Client: I have a nanobody designed against a phenol hydroxylase subunit from Emcibacteraceae.

The target sequence is: MMGDLPLDERDRLIGFEKTATIIGIRRNRFIEFEFTVGAPELTVELVMPLAAFREFCELNHVRTVTTKADVKKDYEQLIWREGRGRDTLLSR

The starting binder is: EVQLAESGGGLVEPGGSLRLSCAASGRTVSDLATGWGRQAPGKQRELVATIKADGTTKYVDSVKGRFTISRDNAKNTVYLQMNSLKPEDTAVYYCNALPFSPSGRAYLSWGQGTQVTVSS

A model of the two together, with the target as the first chain:
């Protein structure tokens, strides 16, 4: 459904910004994050692979992505691993 | 698609209580982030209380300890128990939900609202 409130109209309403906070990396593959709208935030917890997460953020115009401090190392490792894995598949 | 219908608003004296109800249809509320917002005359609509699918709740500071959001999954209904009401709580209260389209795009759905007036 595309018609209730246009996305650009919601973005114009201060306090309804969309953010994602990475709260975990599951099974070394899945990004667990909180997707939030507004303040105090309406919050949905979601889990998806890195590629899907990037698509989700683009589709939903996520303005800010943050990573909880205790997850930052695991997230950076996942980013590095995905870059190496992708390069390896393309070489073959 | 989710439809939301609020009820339970009214006129109440300061210190009084009201319970707002939000009947949902088209979607199961236990699968959604849902909540309540309010809009006072001349002000922007603000989120007041939210409940996650897993039942975790959050509140704006001005209502903490006075308002309680809850959910009855059997009735597909979300509630806002409002205690110790103050004149500054006067507003139209709207139920909301954050569903996703089939393409994965999030959108914020609101009901039509119910008036709460706190006055002597």
């Amino acid at each position: 459904m595309m018609g209730d409130l246009p996305l650009d109209e919601r973005d114009r309403l201060i306090g309804f910004e969309k953010t994602a906070t990475i709260i975990g990396i599951r099974r070394n593959r899945f990004i667990e994050f909180e997707f939030t709208v507004g303040a105090p935030e309406l919050t949905v917890e979601l889990v998806m692979p890195l590629a899907a997460f990037r698509e989700f953020c683009e589709l939903n115009h996520v303005r800010t992505v943050t990573t909880k401090a205790d997850v930052k190392k695991d997230y950076e490792q996942l980013i590095w691993r995905e870059g190496r894995g992708r390069d390896t598949l393309l070489s073959r | 698609e989710v439809q939301l219908a609020e009820s339970g608003g009214g006129l109440v004296e300061p210190g009084g209580s009201l319970r707002l109800s939000c009947a949902a249809s088209g979607r199961t509320v236990s699968d959604l982030a849902t909540g309540w917002g309010r809009q006072a005359p001349g002000k922007q609509r603000e989120l007041v209380a939210t409940i996650k699918a897993d039942g975790t709740t959050k509140y704006v500071d001005s209502v903490k300890g006075r308002f309680t959001i809850s959910r009855d999954n059997a009735k597909n209904t979300v509630y806002l128990q409002m205690n110790s009401l103050k004149p500054e709580d006067t507003a139209v209260y709207y139920c909301n939900a954050l569903p996703f389209s089939p393409s994965g795009r999030a959108y914020l759905s609101w009901g039509q609202g119910t008036q709460v007036t706190v006055s002597s």

How does it sit?

Consultant: The binder's L47, T50, L98 and L108 gather around target L42, on a strand just after a loop. Binder T50 also hydrogen-bonds to the backbone of that loop's E41, and binder K58 rests against E41. In CDR3, F100 meets target F35, V44, L46 and F56, while the backbones of G104 and A106 hydrogen-bond to N60 on a target helix. Numbering is sequential along each chain. The structures and binding effects, however believable, are computed rather than measured.

Client: Would the A106->L replacement hurt the binder's grip on the target?

Consultant: Yes, it is predicted to weaken binding. Alanine lies against target F35 while its backbone bonds to N60. With leucine, no reliable pose emerges, perhaps because the space is too tight.

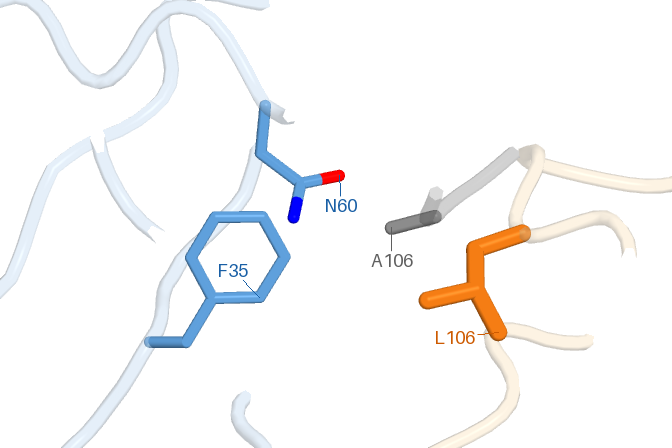
A106->L is overlaid on the earlier pose near target F35 and N60, with the old side chain gray, the new one orange and target residues blue. Here and below, any dashes link polar atoms that lie close in one sampled model; the discussion ignores those that don't recur across predictions.

Client: Is F100->V harmful or helpful?

Consultant: Helpful, the predictions suggest, so this candidate becomes the baseline, the design to beat. Of phenylalanine's target partners, valine keeps only L46, but binder A33 now reaches target T43 and binder T50 presses against target E41. A smaller CDR3 residue may let the other loops settle closer.

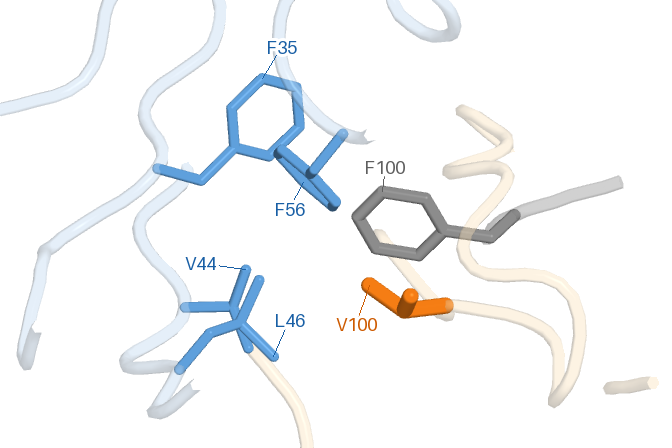
F100->V is shown with target F35, V44, L46 and F56.

Client: Evaluate the effect of G104->L on affinity.

Consultant: There is no discernible effect on predicted affinity, so glycine stays. Leucine keeps the backbone bond to target N60 and adds contact with helical A52 and E55. Binder V60 also meets target P40, and binder A106 target F56, without evident benefit.

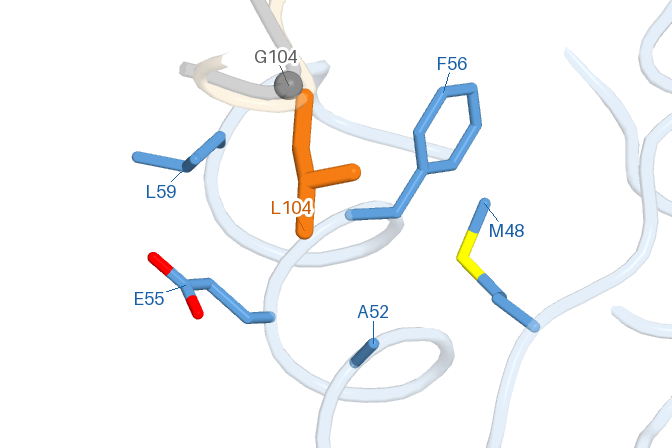
G104->L appears with target M48, A52, E55, F56 and L59, the old binder overlaid on the new pose.

Client: Would A106->P loosen the binder's hold?

Consultant: Yes, modelled binding is far weaker, and the candidate has no dependable pose. Proline lacks a backbone NH and restricts loop shape, either of which could disrupt the bond that alanine makes to target N60.

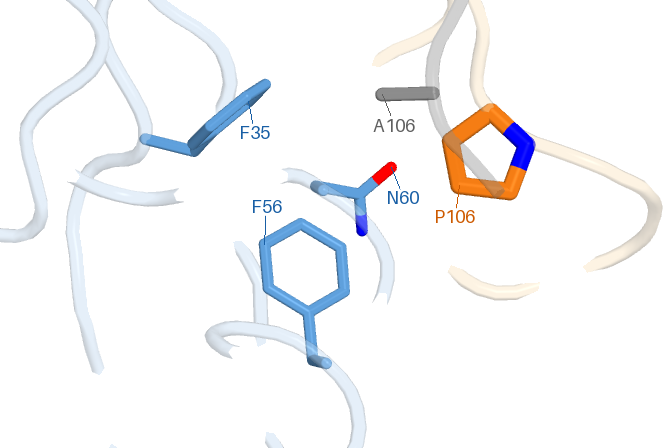
A106->P is overlaid on the earlier pose beside target F35, F56 and N60.

Client: Does A106->S help or harm?

Consultant: It apparently harms predicted binding. Serine preserves the contacts with target F35 and N60 and adds a backbone bond to target K18, while binder V60 gains target P40. The contacts don't explain the loss, though a hydroxyl may be unwelcome against F35's nonpolar ring.

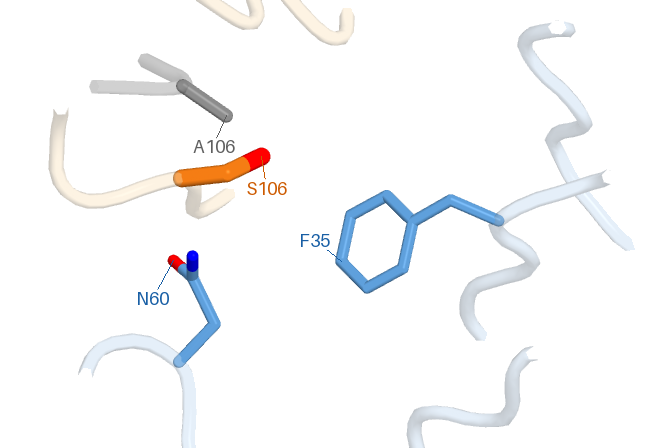
A106->S is shown with target F35 and N60.

Client: Evaluate T50->M, K52->Y and K58->N together.

Consultant: Predicted affinity decreases sharply. In the baseline, these CDR2 residues supply the hydrogen bond to target E41's backbone and salt bridges from K52 to target E34 and K58 to target E41. The candidate cannot be placed with confidence. Losing the hydroxyl and positive charges facing an acidic surface is a plausible cause, but no single replacement can be blamed.

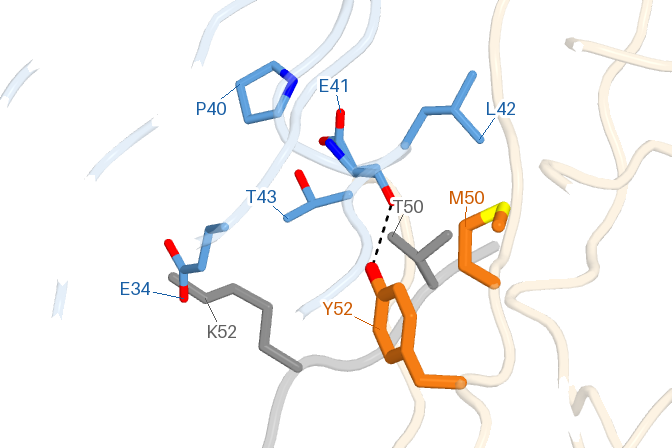
T50->M and K52->Y are shown with target E34, P40, E41, L42 and T43.

Client: Would T34->I hurt the grip?

Consultant: Yes, binding is expected to weaken. Either residue at this CDR1 position only grazes target L42. Binder V100 gains target F56 while binder L47 loses target A39, so the cost may come indirectly, through a shift in seating.

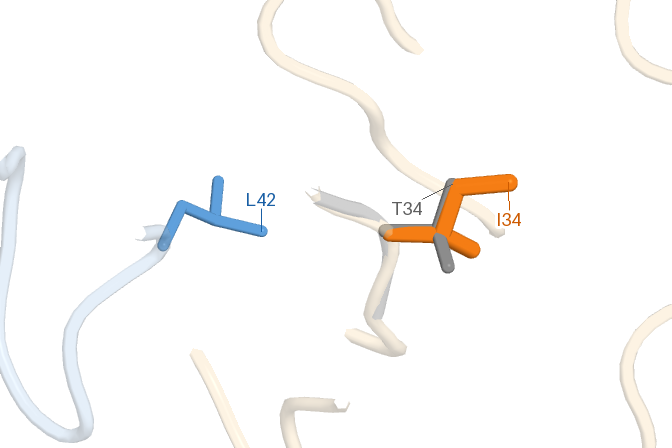
T34->I appears near target L42, the old binder overlaid on the new pose.

Client: Is A106->N harmful or helpful?

Consultant: Very harmful, according to the predictions. Alanine's fit against target F35 and N60 gives way to an uncertain pose. Since leucine, proline and serine also fare worse, the site seems to favor a small, nonpolar residue with an ordinary backbone.

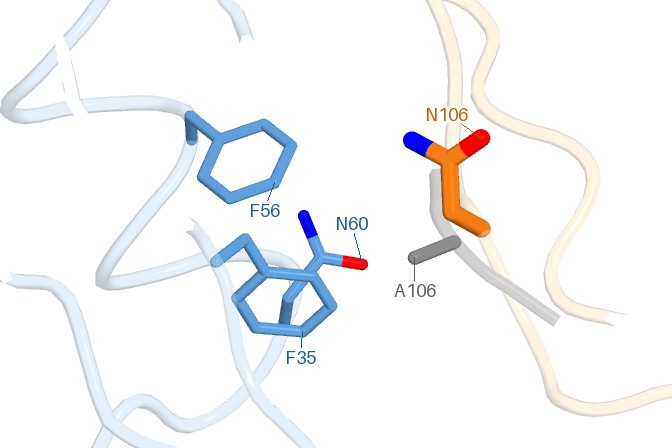
A106->N is overlaid on the earlier pose near target F35, F56 and N60.

Client: How does L108->F affect affinity?

Consultant: Computed affinity falls steeply. In the baseline, this CDR3 leucine lies against F16 in a target loop. Phenylalanine meets target V37 and L42 instead, and binder L47 loses F16 too. The bulkier ring may pull the binder away from a useful hydrophobic contact.

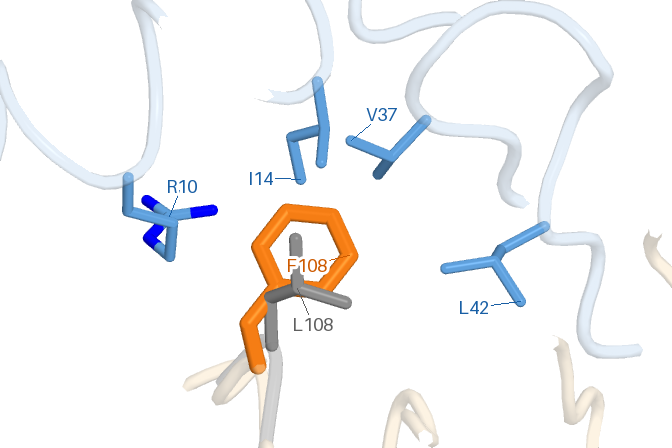
L108->F appears with target R10, I14, V37 and L42, the old binder overlaid on the new pose.

Client: Would G35->A weaken the binder's hold?

Consultant: Yes, greatly, in the predictions. This CDR1 glycine only brushes target L42, whereas alanine presses against it. Although binder L98 gains target V44, binder A33 loses target T43, and binder L47 loses target G38 and A39. Even a methyl group may prop the surfaces apart here.

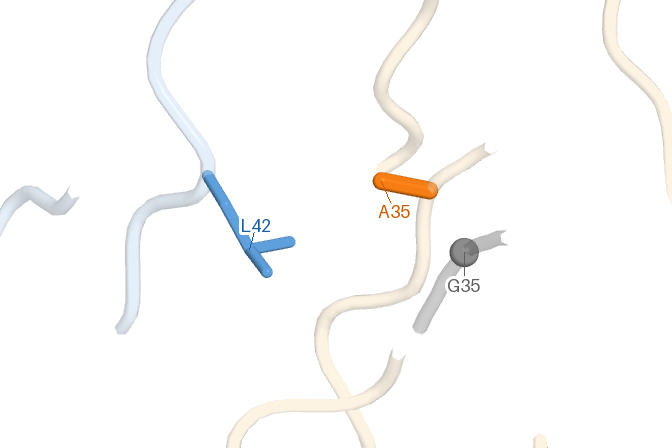
G35->A is shown with target L42.

Client: Is K58->V helpful or harmful?

Consultant: Apparently very harmful to modelled binding. Valine touches P40 and E41 in the target loop but cannot reproduce lysine's salt bridge to E41. Nonpolar contact seems a poor substitute for that charge pairing.

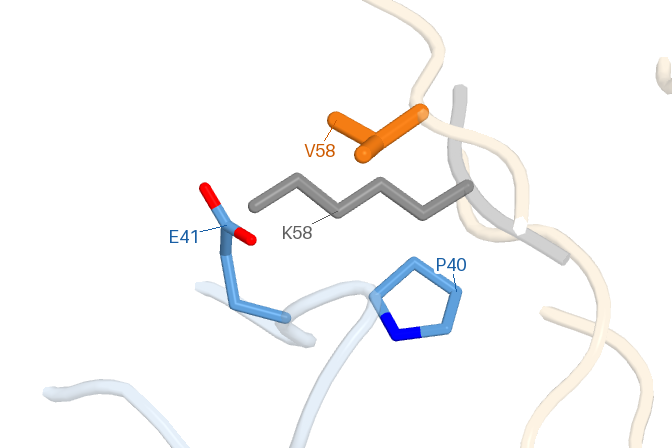
K58->V is shown with target P40 and E41.

Client: Evaluate the effect of K58->I.

Consultant: Predicted affinity decreases, though less severely than with valine. Isoleucine likewise touches target P40 and E41 without a salt bridge. Binder L98 gains target V44, but binder K52 loses its bridge to target E34. Both replacements point to a need for positive charge here.

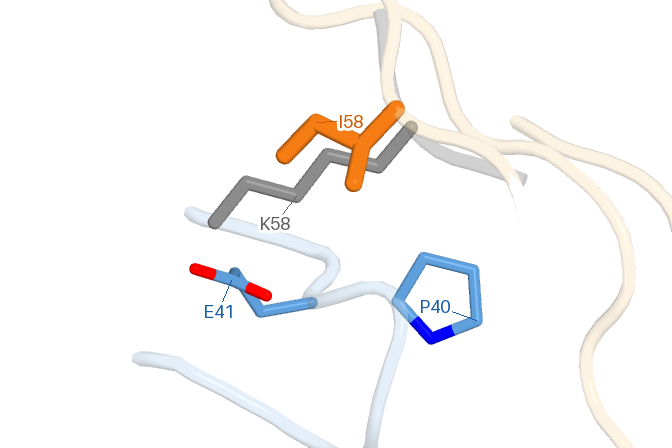
K58->I is shown with target P40 and E41.

Client: Would T50->N hurt binding?

Consultant: Yes, a large loss is predicted. Asparagine keeps threonine's bond to the backbone of target E41, adds one to that of P40, and still touches L42. However, binder A33 loses target L42 and T43, and binder L47 loses target A39. The extra bond may come at the expense of the surrounding fit.

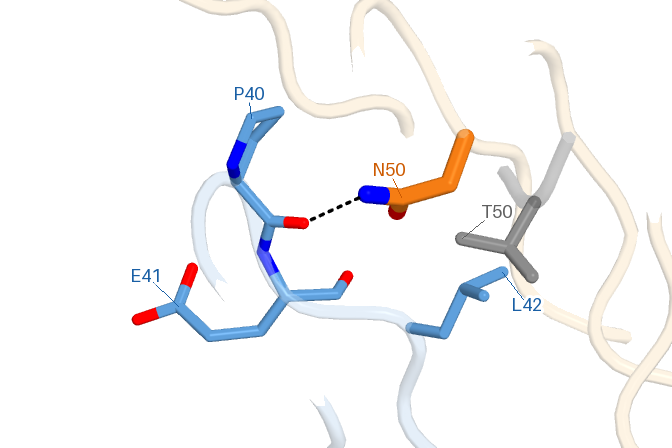
T50->N is shown with target P40, E41 and L42.

Client: Is T50->V harmful or helpful?

Consultant: Strongly harmful, by prediction, with no trustworthy pose. Valine has nearly threonine's shape but carries a methyl in place of the hydroxyl, which suggests that the hydrogen bond to target E41 matters. Given the asparagine result, the site probably needs both that bond and a compact shape.

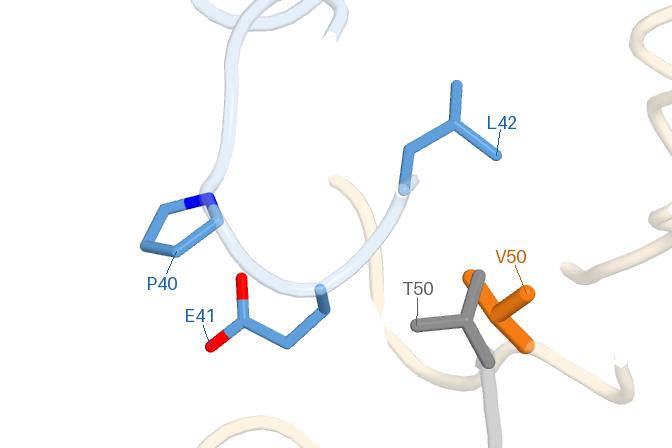
T50->V is shown with target P40, E41 and L42.

Client: What is the effect of K52->R on affinity?

Consultant: Predicted affinity increases, and this candidate becomes the baseline, carrying F100->V with it. Arginine keeps lysine's salt bridge to target E34 and its contact with T43, and adds a bridge to target E45. Binder V60 also meets target P40. Arginine's broad charged tip may suit these acidic strands better.

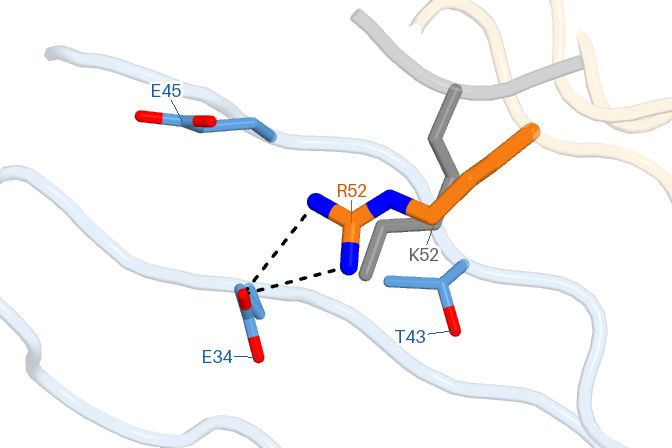
K52->R is shown with target E34, T43 and E45.

Client: Would G104->L hurt the grip of this baseline?

Consultant: No, binding is expected to hold steady, and the baseline is unchanged. Leucine retains glycine's backbone bond to target N60 and spreads over target M48, A52, E55 and F56. Again, covering more surface brings no clear gain.

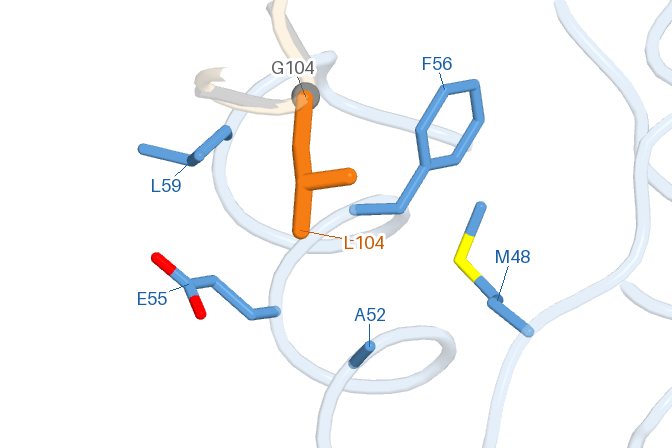
G104->L is shown with target M48, A52, E55, F56 and L59.

Client: Are A33->M, T50->L and R105->V together harmful or helpful?

Consultant: Very harmful, the predictions indicate. In the baseline, binder A33 sits against target L42 and T43, binder T50 bonds to target E41, and binder R105 rests on target L59. The candidate finds no convincing pose. Losing the threonine hydroxyl is a reasonable suspect, but the effects cannot be separated.

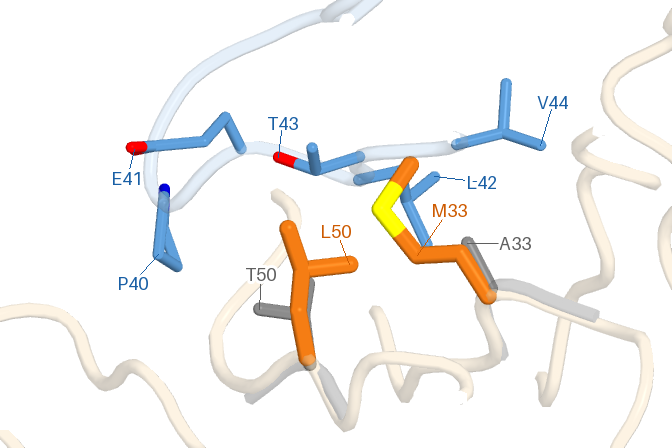
T50->L and A33->M are overlaid on the earlier pose with target P40, E41, L42, T43 and V44.

Client: Evaluate P99->V, G104->L and R105->I together.

Consultant: Computed affinity increases, making this the baseline. In CDR3, neither proline nor valine at 99 touches the target consistently. L104 keeps the backbone bond to target N60 and adds A52, E55 and F56, while I105 keeps arginine's contact with target L59 and reaches target R12. Binder V100 gains target F56.

Some contacts go: binder R52's bridge to target E45, binder K58's packing against target E41, and binder N96's contact with target L42. A more hydrophobic CDR3 may fit the helix well enough to compensate. Since G104->L alone looks neutral and the others appear only in combination, the credit belongs to the set.

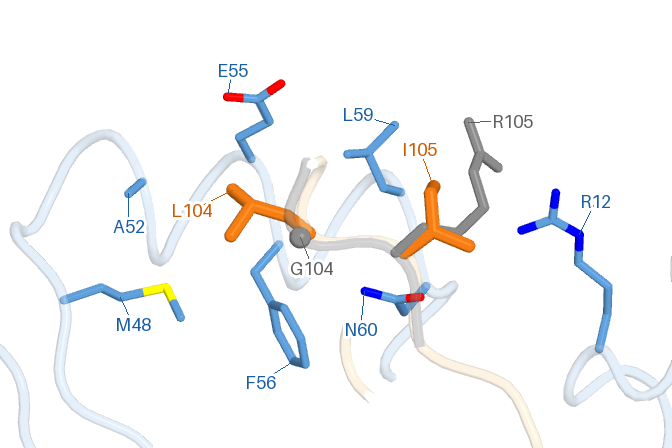
G104->L and R105->I are shown with target R12, M48, A52, E55, F56, L59 and N60.

Client: Which design comes out best overall?

Consultant: That last candidate, which carries K52->R, P99->V, F100->V, G104->L and R105->I. It is predicted to bind far better than the starting design, and its interface is modelled with confidence.

Its sequence is: EVQLAESGGGLVEPGGSLRLSCAASGRTVSDLATGWGRQAPGKQRELVATIRADGTTKYVDSVKGRFTISRDNAKNTVYLQMNSLKPEDTAVYYCNALVVSPSLIAYLSWGQGTQVTVSS

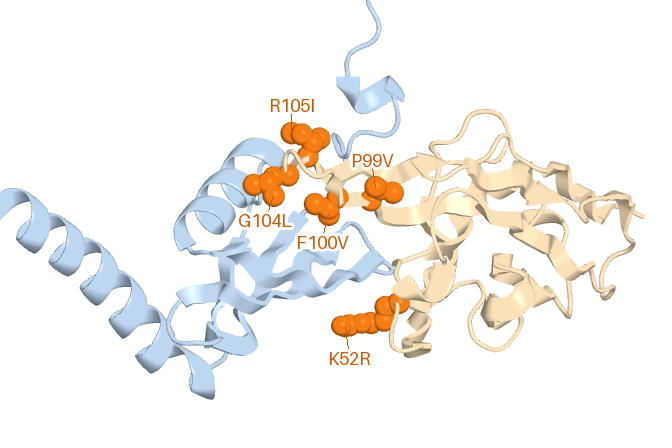
The final complex shows the target in pale blue and the binder in pale orange, with side chains that differ from the start as orange spheres.

Client: What does this target want from a binder?

Consultant: The predictions favor a close hydrophobic fit around target L42, supplied by binder L47, L98 and L108, with L47 and L108 also holding target F16. Nearby binder residues are small: alanine at 33, glycine at 35, and threonine at 50, whose hydroxyl can bond to the target backbone. Positive side chains suit the acidic residues alongside, with arginine at binder 52 facing target E34 and lysine at binder 58 facing target E41.

Toward the target helix, they favor valine over phenylalanine at binder 100, alanine at 106, and backbone bonds from 104 and 106 to target N60. Binder V99, L104 and I105 are supported as a group.

They argue against adding bulk at binder 34, 35 or 108, replacing T50 or A106, and trading K58's charge for nonpolar contact. Extra contacts alone are a poor guide, particularly when they cost the fit around target L42 and the loop before it.